Biochemist: The target is a GAT domain-containing protein from Bacillota, possibly just one domain of it: MADYNDSKNSKDKPRWMQEPSLRNIPEEKLDFLQKMVFESNNLSQKELMPFLMALAQRSRAANITFTQEEMTAIIEAIKKYSTPEELMKMNQIMKLMQRRK

The starting binder is a nanobody: QVQLVESGGGLVQAGGSLRLSCVVSGSIFSTIYVGWYRQAPGKQRELVAAIFSSGLIYYVDSVKGRFTISKDNAKKTVYLQMNSLKPEDTADYFCNLRYYGGGRTSVWGQGTQVTVSS

Predicted complex (target, then binder):
């Protein structure tokens, strides 16, 4: 039964983002991450490279980054609700936004 | 029927500035991407700057710090502010819109010529 998924799912809030284990992560960061993943899926290969370069620059300039702890919590939450393909894309985007030492 | 009209090109001395406009007309369900491209004689068209639906912005390295892309949703217009212009910026400038209208669609403007004299 995917009742949580179907009845509460909007196109702007996937079920994984509502997982209680993520309550210590600012919602603005999760929302930004979701928007970046969604947008990347709408781009052709020609636009994807400029998009990823701009994302990496924006993340560093604006200090919008994820710690290892945050990435771990997000990965655990998404595994409960996502396909392997969705997990791979989320992980790719988070690695671009990962805080450097 | 969606159309793009570029304007703001012209002849300018090196070090000068120009502001390009790309006005979108017609009905659009949602925008995916707007890009400014340029093509100099004998060269391939290159992406110069882009603004994505999220507001994320790309610039090619050669224009970073000199060019600024922005949009005004109320006026359905995308701008390219070009400062500190160099002769190497001489090109025909085109805007490209990707959007949802009755499916995913791409449209180009007719272009506006920018000539930078030394």
């Amino acid at each position: 039964m995917a009742d949580y998924n179907d009845s509460k799912n909007s196109k702007d809030k996937p079920r994984w983002m509502q997982e209680p284990s993520l309550r210590n992560i600012p919602e603005e960061k999760l929302d930004f991450l979701q928007k970046m993943v969604f947008e990347s899926n709408n781009l052709s290969q020609k636009e994807l490279m400029p998009f990823l370069m701009a994302l990496a620059q924006r993340s560093r300039a604006a200090n919008i980054t994820f710690t290892q702890e945050e990435m771990t919590a997000i990965i655990e939450a998404i595994k409960k609700y996502s396909t392997p393909e969705e997990l791979m894309k989320m992980n790719q985007i988070m690695k671009l936004m990962q805080r450097r030492k | 029927q969606v159309q793009l009209v570029e304007s703001g090109g012209g002849l300018v001395q090196a070090g000068g500035s120009l502001r390009l406009s790309c006005v979108v007309s017609g009905s659009i369900f949602s925008t995916i991407y707007v890009g400014w491209y340029r093509q100099a004689p004998g060269k391939q068209r290159e992406l110069v700057a882009a603004i994505f639906s999220s507001g994320l912005i790309y610039y090619v390295d050669s224009v970073k710090g000199r060019f600024t892309i922005s949009k005004d949703n109320a006026k359905k217009t995308v701008y390219l502010q070009m400062n500190s212009l160099k002769p190497e910026d001489t090109a025909d400038y085109f805007c490209n819109l990707r959007y949802y209208g009755g499916g995913r669609t791409s449209v180009w403007g007719q272009g506006t010529q920018v000539t930078v004299s030394s």

Where do they meet?

Structural biologist: On a mostly helical surface. Numbering sequentially rather than by an antibody scheme, the binder's CDR2 residues F52, L56 and Y58 cover a hydrophobic patch that includes target L43, P50, F51 and L55. Binder S53 and S54 hydrogen-bond to target E39, and R98 in CDR3 pairs with target E47. All structures and binding effects here are a model's presumably reasonable guesses, not measurements.

Biochemist: What would you anticipate from S54D in the binder?

Structural biologist: A large predicted decline. S54 hydrogen-bonds to target E39 through both backbone and side chain, and with aspartate the binder cannot be placed reliably. A negative charge beside that glutamate probably repels it, though losing the small hydroxyl side chain may be enough. The starting design remains our baseline.

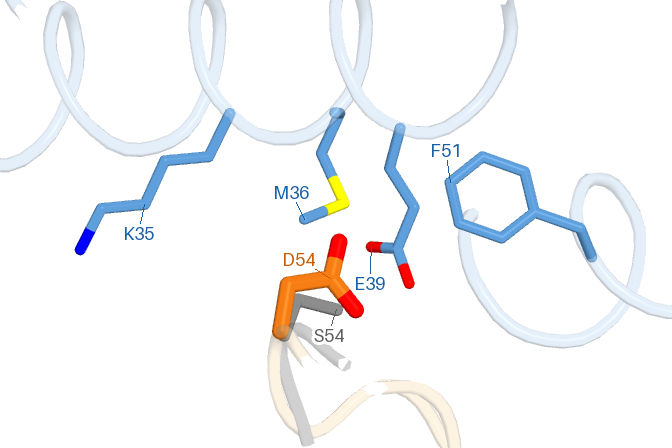
Binder S54D overlaid on the earlier pose, with the old side chain gray, the new one orange and target K35, M36, E39 and F51 blue. Throughout, dashed lines are the polar contacts of just the one model drawn; only those that persist from model to model count as bonds in the text.

Biochemist: Does Y58A make a better or a worse binder?

Structural biologist: A better one, by prediction, and it becomes the baseline. The tyrosine lies against target P50 and M53, while alanine reaches only P50. Elsewhere, binder Y37 gains a hydrogen bond to target E47 as binder Y33 loses contact with it, and binder I32 meets target F38 and E39. Removing the ring may let the surfaces settle together differently.

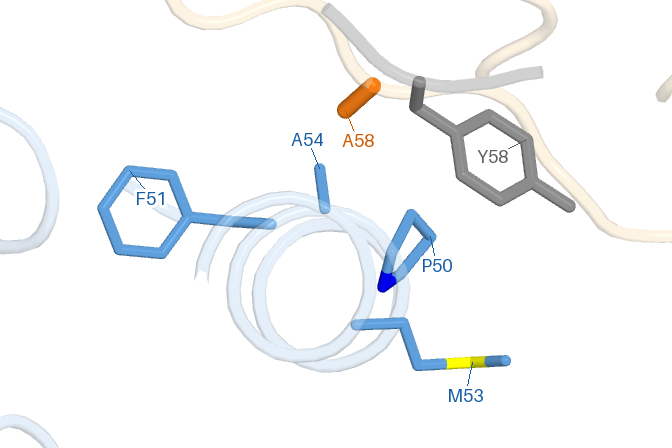
Binder Y58A beside target P50, F51, M53 and A54.

Biochemist: Evaluate T31N, G102F and T105L together: better, worse or equivalent?

Structural biologist: Better in the model, and all three carry forward. Position 31 in CDR1 and positions 102 and 105 in CDR3 make no consistent target contact before or after. Binder Y100 gains contacts with target F38 and N42, while binder I32 leaves F38 and E39, and binder R104 leaves F38. The benefit may come through loop shape, and no single mutation can claim it.

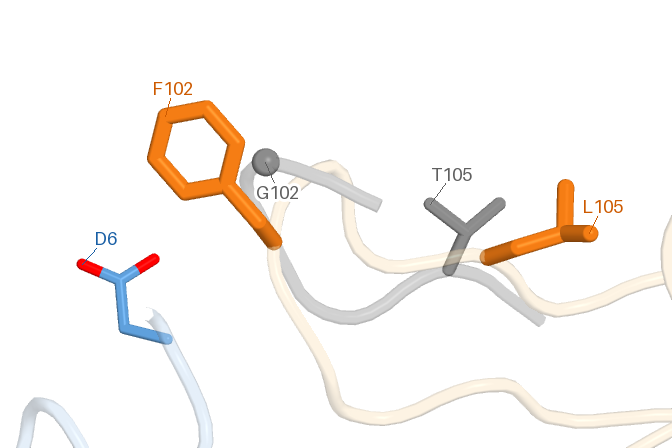
Binder G102F and T105L with target D6.

Biochemist: What would you expect from Y100D?

Structural biologist: A steep drop in predicted binding, so the baseline stays. This CDR3 tyrosine rests against target F38, E39 and N42, whereas aspartate holds no lasting contact. Binder Y33 also loses target L43, and binder R104 loses its hydrogen bond to N42. In this version of the binder, a short acid apparently cannot replace the ring's packing.

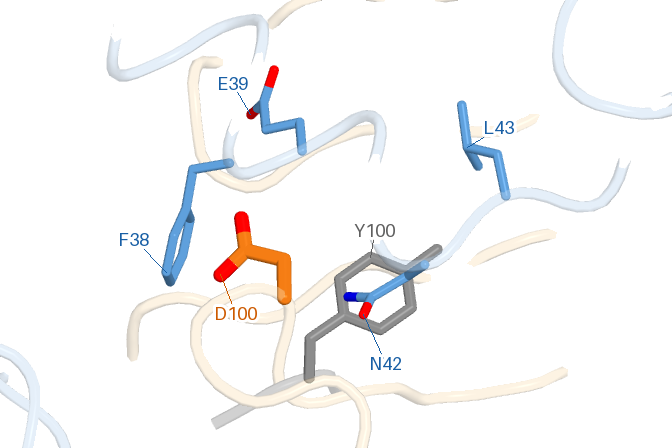
Binder Y100D with target F38, E39, N42 and L43.

Biochemist: Would S53G, Y100D, F102G and S106D together help or hurt?

Structural biologist: They are predicted to help, giving a new baseline. G53 keeps the backbone hydrogen bond to target E39 but gives up serine's side-chain bond. D100 only grazes target F38, positions 102 and 106 still make no steady contact, and the same contacts of binder Y33 and R104 disappear. These losses don't explain the gain. Evidently Y100D can be accommodated alongside other mutations, though we cannot tell which compensates.

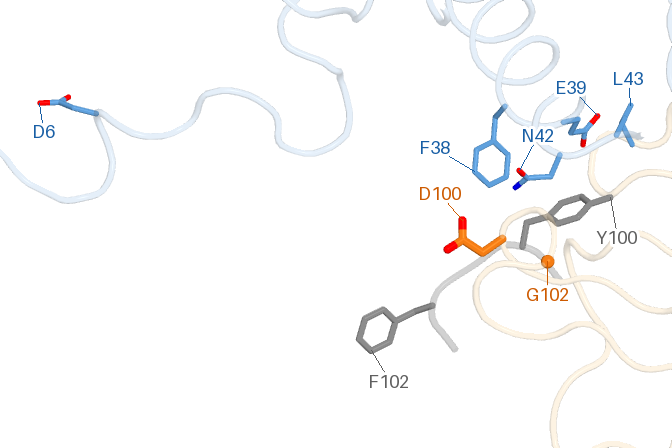
Binder Y100D and F102G with target D6, F38, E39, N42 and L43.

Biochemist: Is R98Y better, worse or equivalent?

Structural biologist: Far worse, as modelled. R98 forms a salt bridge with target E47, and the tyrosine variant finds no convincing docking position. A neutral ring cannot supply the positive charge, which suggests that this ion pair anchors CDR3. We keep arginine.

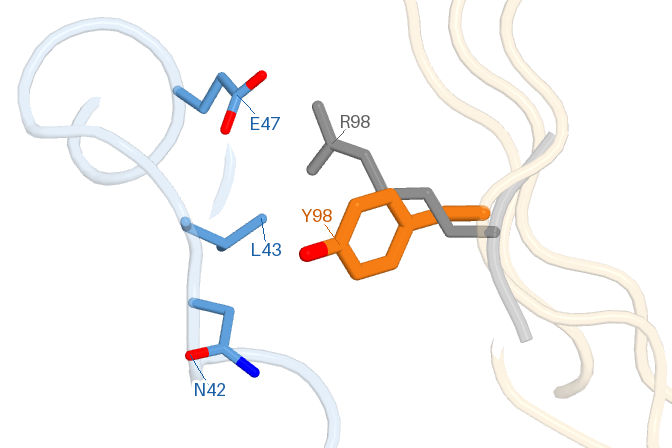
Binder R98Y overlaid on the earlier pose, near target N42, L43 and E47.

Biochemist: What outcome do you anticipate for G53A?

Structural biologist: A predicted decline, so glycine stays. Both residues make the backbone hydrogen bond to target E39, so the contacts offer no explanation. Perhaps this part of CDR2 prefers a backbone shape that glycine adopts more easily.

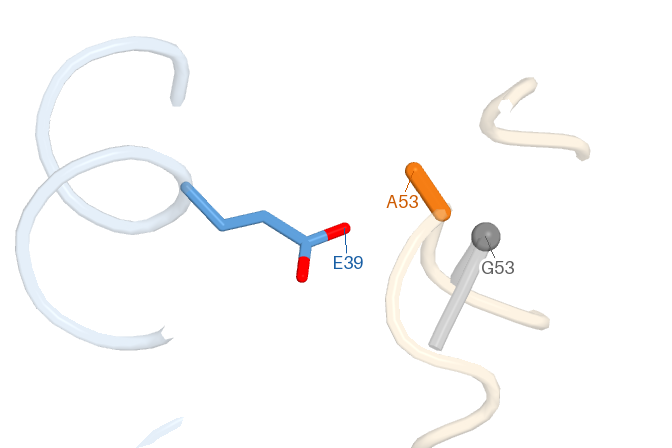
Binder G53A beside target E39.

Biochemist: Do S54W, G55P and Y59L make a better or a worse binder?

Structural biologist: A much worse one in the prediction, and they are dropped. In the baseline CDR2, S54 lies against target K35 and bonds to E39, while G55 and Y59 just brush target R58 and P50, respectively. The variant has no dependable placement. Tryptophan adds bulk and removes the hydroxyl, and proline restricts the backbone, but the three effects cannot be separated.

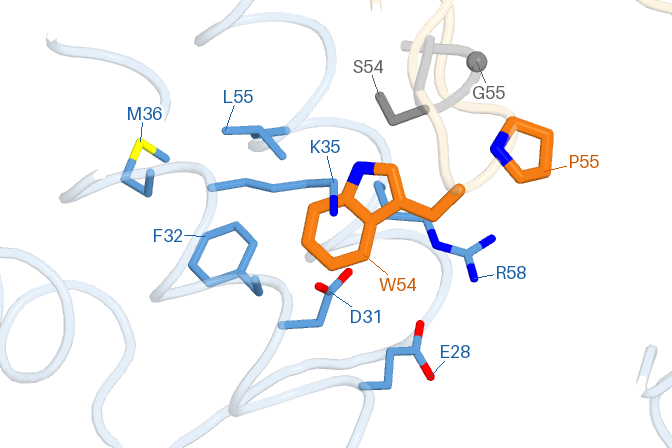
Binder S54W and G55P among target residues including K35, M36, L55 and R58.

Biochemist: How do you rate S54Q against the baseline?

Structural biologist: Far worse for predicted binding, so serine stays. Its contacts with target K35 and E39 give way to an uncertain pose. Glutamine is neutral and can donate hydrogen bonds, so avoiding a negative charge is not sufficient. The position seems to need a donor on a very short side chain.

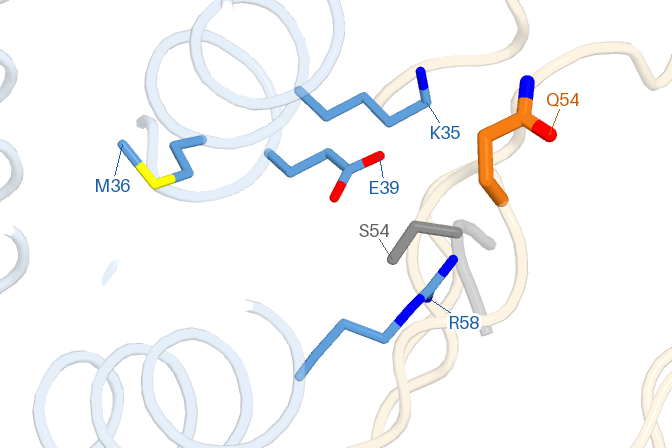
Binder S54Q with target K35, M36, E39 and R58.

Biochemist: What would D100G do to binding?

Structural biologist: Essentially nothing, by prediction, and the baseline keeps D100. Aspartate skims target F38, and glycine skims F38 and N42. The acidic side chain appears to contribute little at this edge of the interface.

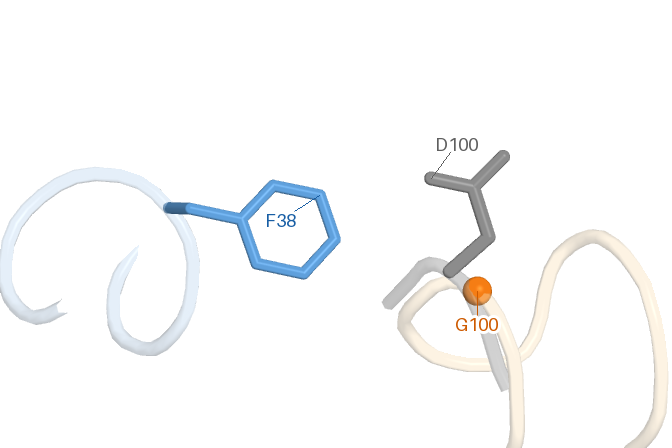
Binder D100G near target F38.

Biochemist: Is the binder better or worse with F52L, G55L, Y59L and D100Y?

Structural biologist: Much worse, the model suggests, and none is kept. Binder F52 nestles against target E39, L43 and F51, whereas the other three positions touch the target only lightly. No trustworthy pose emerges for the variant. Losing the aromatic ring is a plausible cause, but so is replacing a flexible glycine in CDR2.

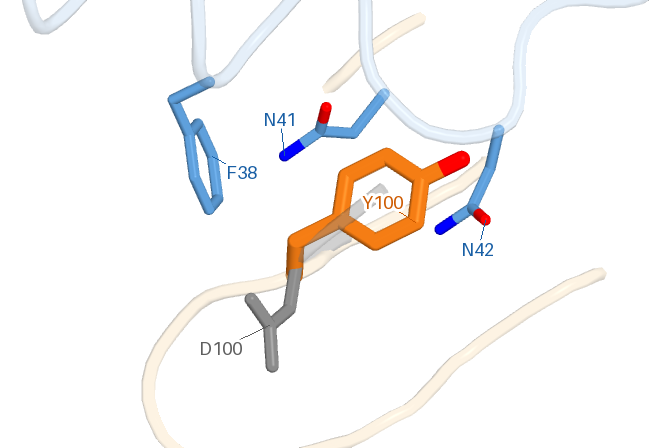
Binder D100Y overlaid on the earlier pose, near target F38, N41 and N42.

Biochemist: Evaluate S54D on the current baseline: better, worse or equivalent?

Structural biologist: Far worse again in the prediction, and it is discarded. Serine contacts target K35 and hydrogen-bonds to E39, while aspartate leaves the pose unresolved. The nearby lysine might seem a partner for an acid, but it apparently cannot make up for disturbing the fit to the glutamate.

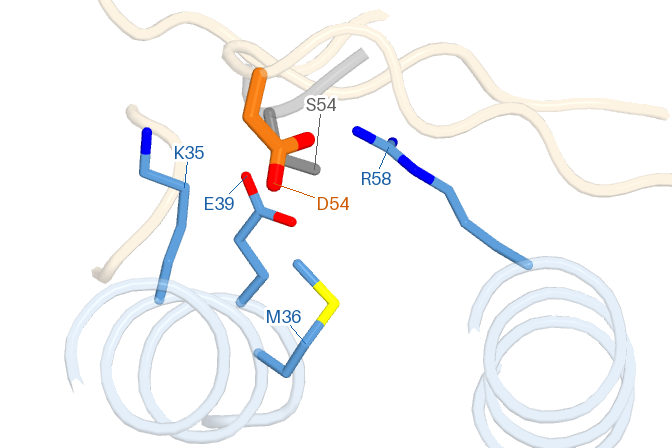
Binder S54D overlaid on the earlier pose, near target K35, M36, E39 and R58.

Biochemist: What do you expect from G53S, A58Y, R98V and G101D?

Structural biologist: A large computed decline, with no reliable pose, so the baseline holds. The first two restore starting residues facing target E39 and P50. G101D adds an acid where glycine grazes target F38 and N42, and R98V removes the charge that pairs with target E47. Given R98Y, I suspect the lost salt bridge, though this variant doesn't isolate it.

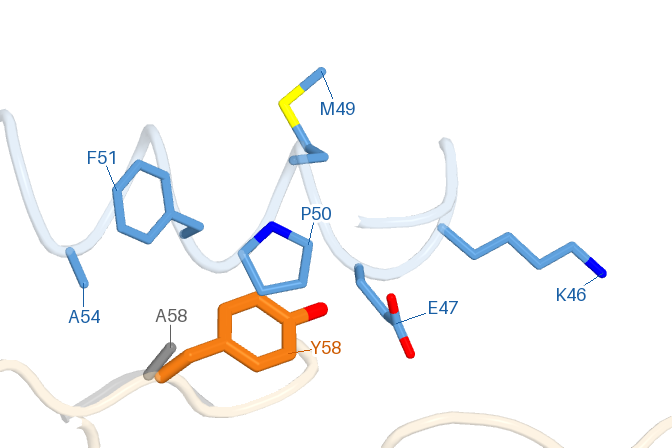
Binder A58Y overlaid on the earlier pose, near target residues including E47, P50, F51 and A54.

Biochemist: Do F52W, G55R and I57V improve or weaken the binder?

Structural biologist: They are predicted to weaken it greatly and are not kept. W52 retains phenylalanine's partners and adds target K35. Binder position 55 trades a faint contact with target R58 for one with E28, and position 57 similarly moves from target A54 to F51. But the pose shifts: framework L47 leaves target P50, and binder G53 and S54 lose their backbone bonds to E39. The added bulk may push CDR2 out of register.

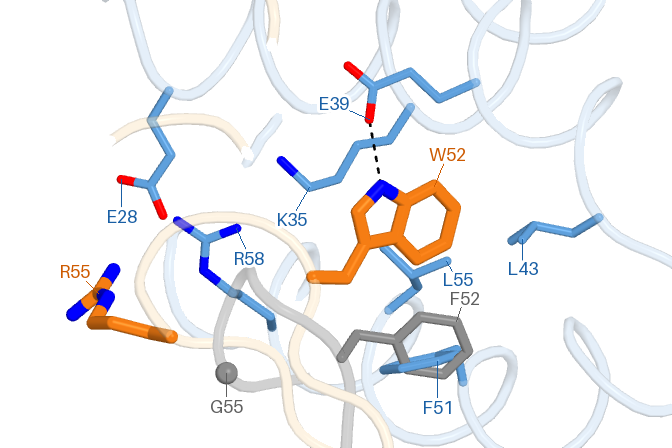
Binder F52W and G55R with target residues including E28, K35, E39, L43 and F51.

Biochemist: How do F52Y, G55E, I57L and G101L compare with the baseline?

Structural biologist: Far worse as computed, so we leave them. They alter F52's packing against target E39, L43 and F51, plus three positions with only glancing contacts. The variant cannot be docked with confidence, so there are no new contacts to interpret. Replacing two glycines could also constrain CDR2 and CDR3.

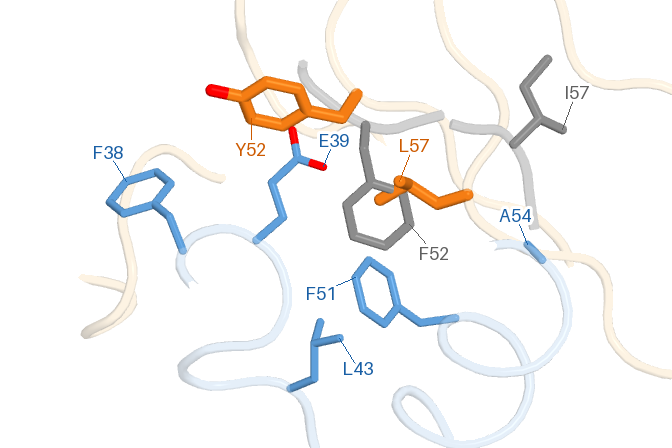
Binder F52Y and I57L overlaid on the earlier pose, near target F38, E39, L43, F51 and A54.

Biochemist: What would you anticipate from F52Y alone?

Structural biologist: A decline in expected binding, so phenylalanine stays. Tyrosine keeps target L43 and F51 but loses E39, perhaps because the ring moves to accommodate its hydroxyl. The loss is smaller than in the preceding variant, suggesting that the accompanying mutations add harm there.

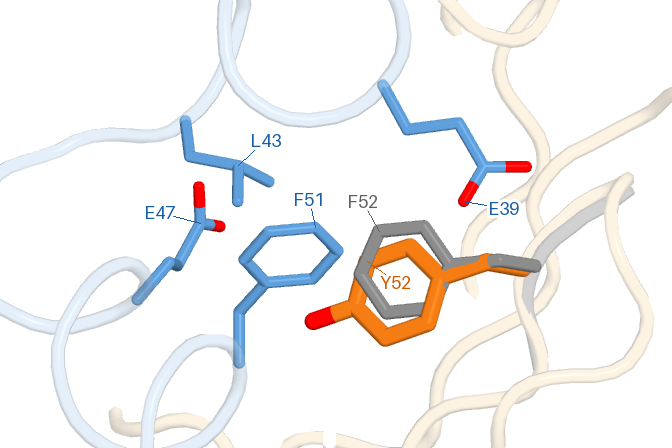
Binder F52Y with target E39, L43, E47 and F51.

Biochemist: Do G53S, A58Y, R98V and R104I give a better or a worse binder?

Structural biologist: A far worse one, by prediction, and the baseline stands. G53 bonds to target E39, A58 touches target P50 and R98 pairs with target E47, while R104 has no steady partner. The variant has no credible pose, like every variant that replaces R98. That again points toward the salt bridge, although restoring the tyrosine may also cost something.

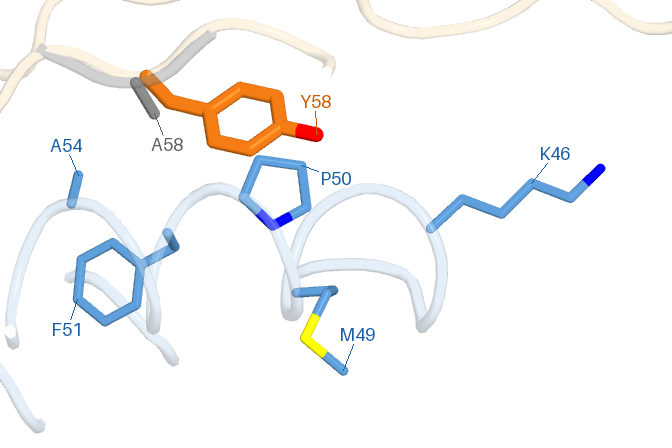
Binder A58Y overlaid on the earlier pose, near target K46, M49, P50, F51 and A54.

Biochemist: Which design comes out best overall?

Structural biologist: The baseline carrying T31N, S53G, Y58A, Y100D, T105L and S106D: QVQLVESGGGLVQAGGSLRLSCVVSGSIFSNIYVGWYRQAPGKQRELVAAIFGSGLIAYVDSVKGRFTISKDNAKKTVYLQMNSLKPEDTADYFCNLRYDGGGRLDVWGQGTQVTVSS

It is predicted to bind far better than the start, with moderate confidence in the modelled interface.

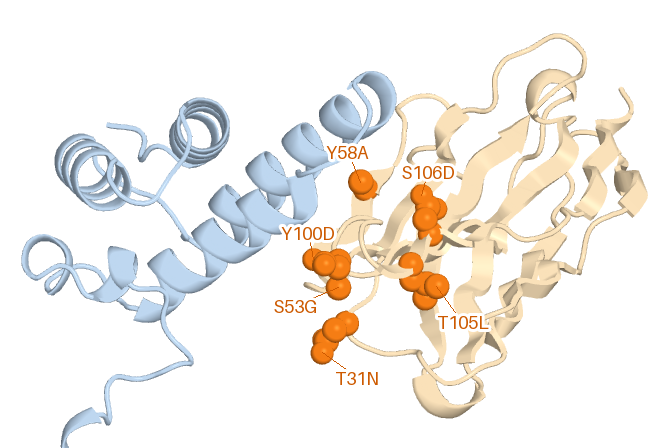
The final complex, with the target pale blue, the binder pale orange and side chains that differ from the start as orange spheres.

Biochemist: So what does this target want from a binder?

Structural biologist: The predictions favor a compact CDR2 and partners for two target glutamates. E39 takes backbone hydrogen bonds from binder G53 and S54, plus one from the serine hydroxyl. E47 takes a salt bridge from binder R98 and a hydrogen bond from framework Y37.

On the hydrophobic patch, they favor phenylalanine at binder position 52, against target L43 and F51, and alanine over tyrosine at 58, against target P50. Binder L56 covers target F51, A54, L55 and R58, framework L47 rests on target E47 and P50, and framework Q44 bonds to target K46, though no mutation tests these three or Y37.

They argue against acidic or longer side chains at binder position 54, alanine at 53, tyrosine at 52 and losing the positive charge at 98. Combinations that replace both F52 and G55 also fare poorly. Position 100 depends on its setting, so a mutation there is best judged together with the rest of the binder.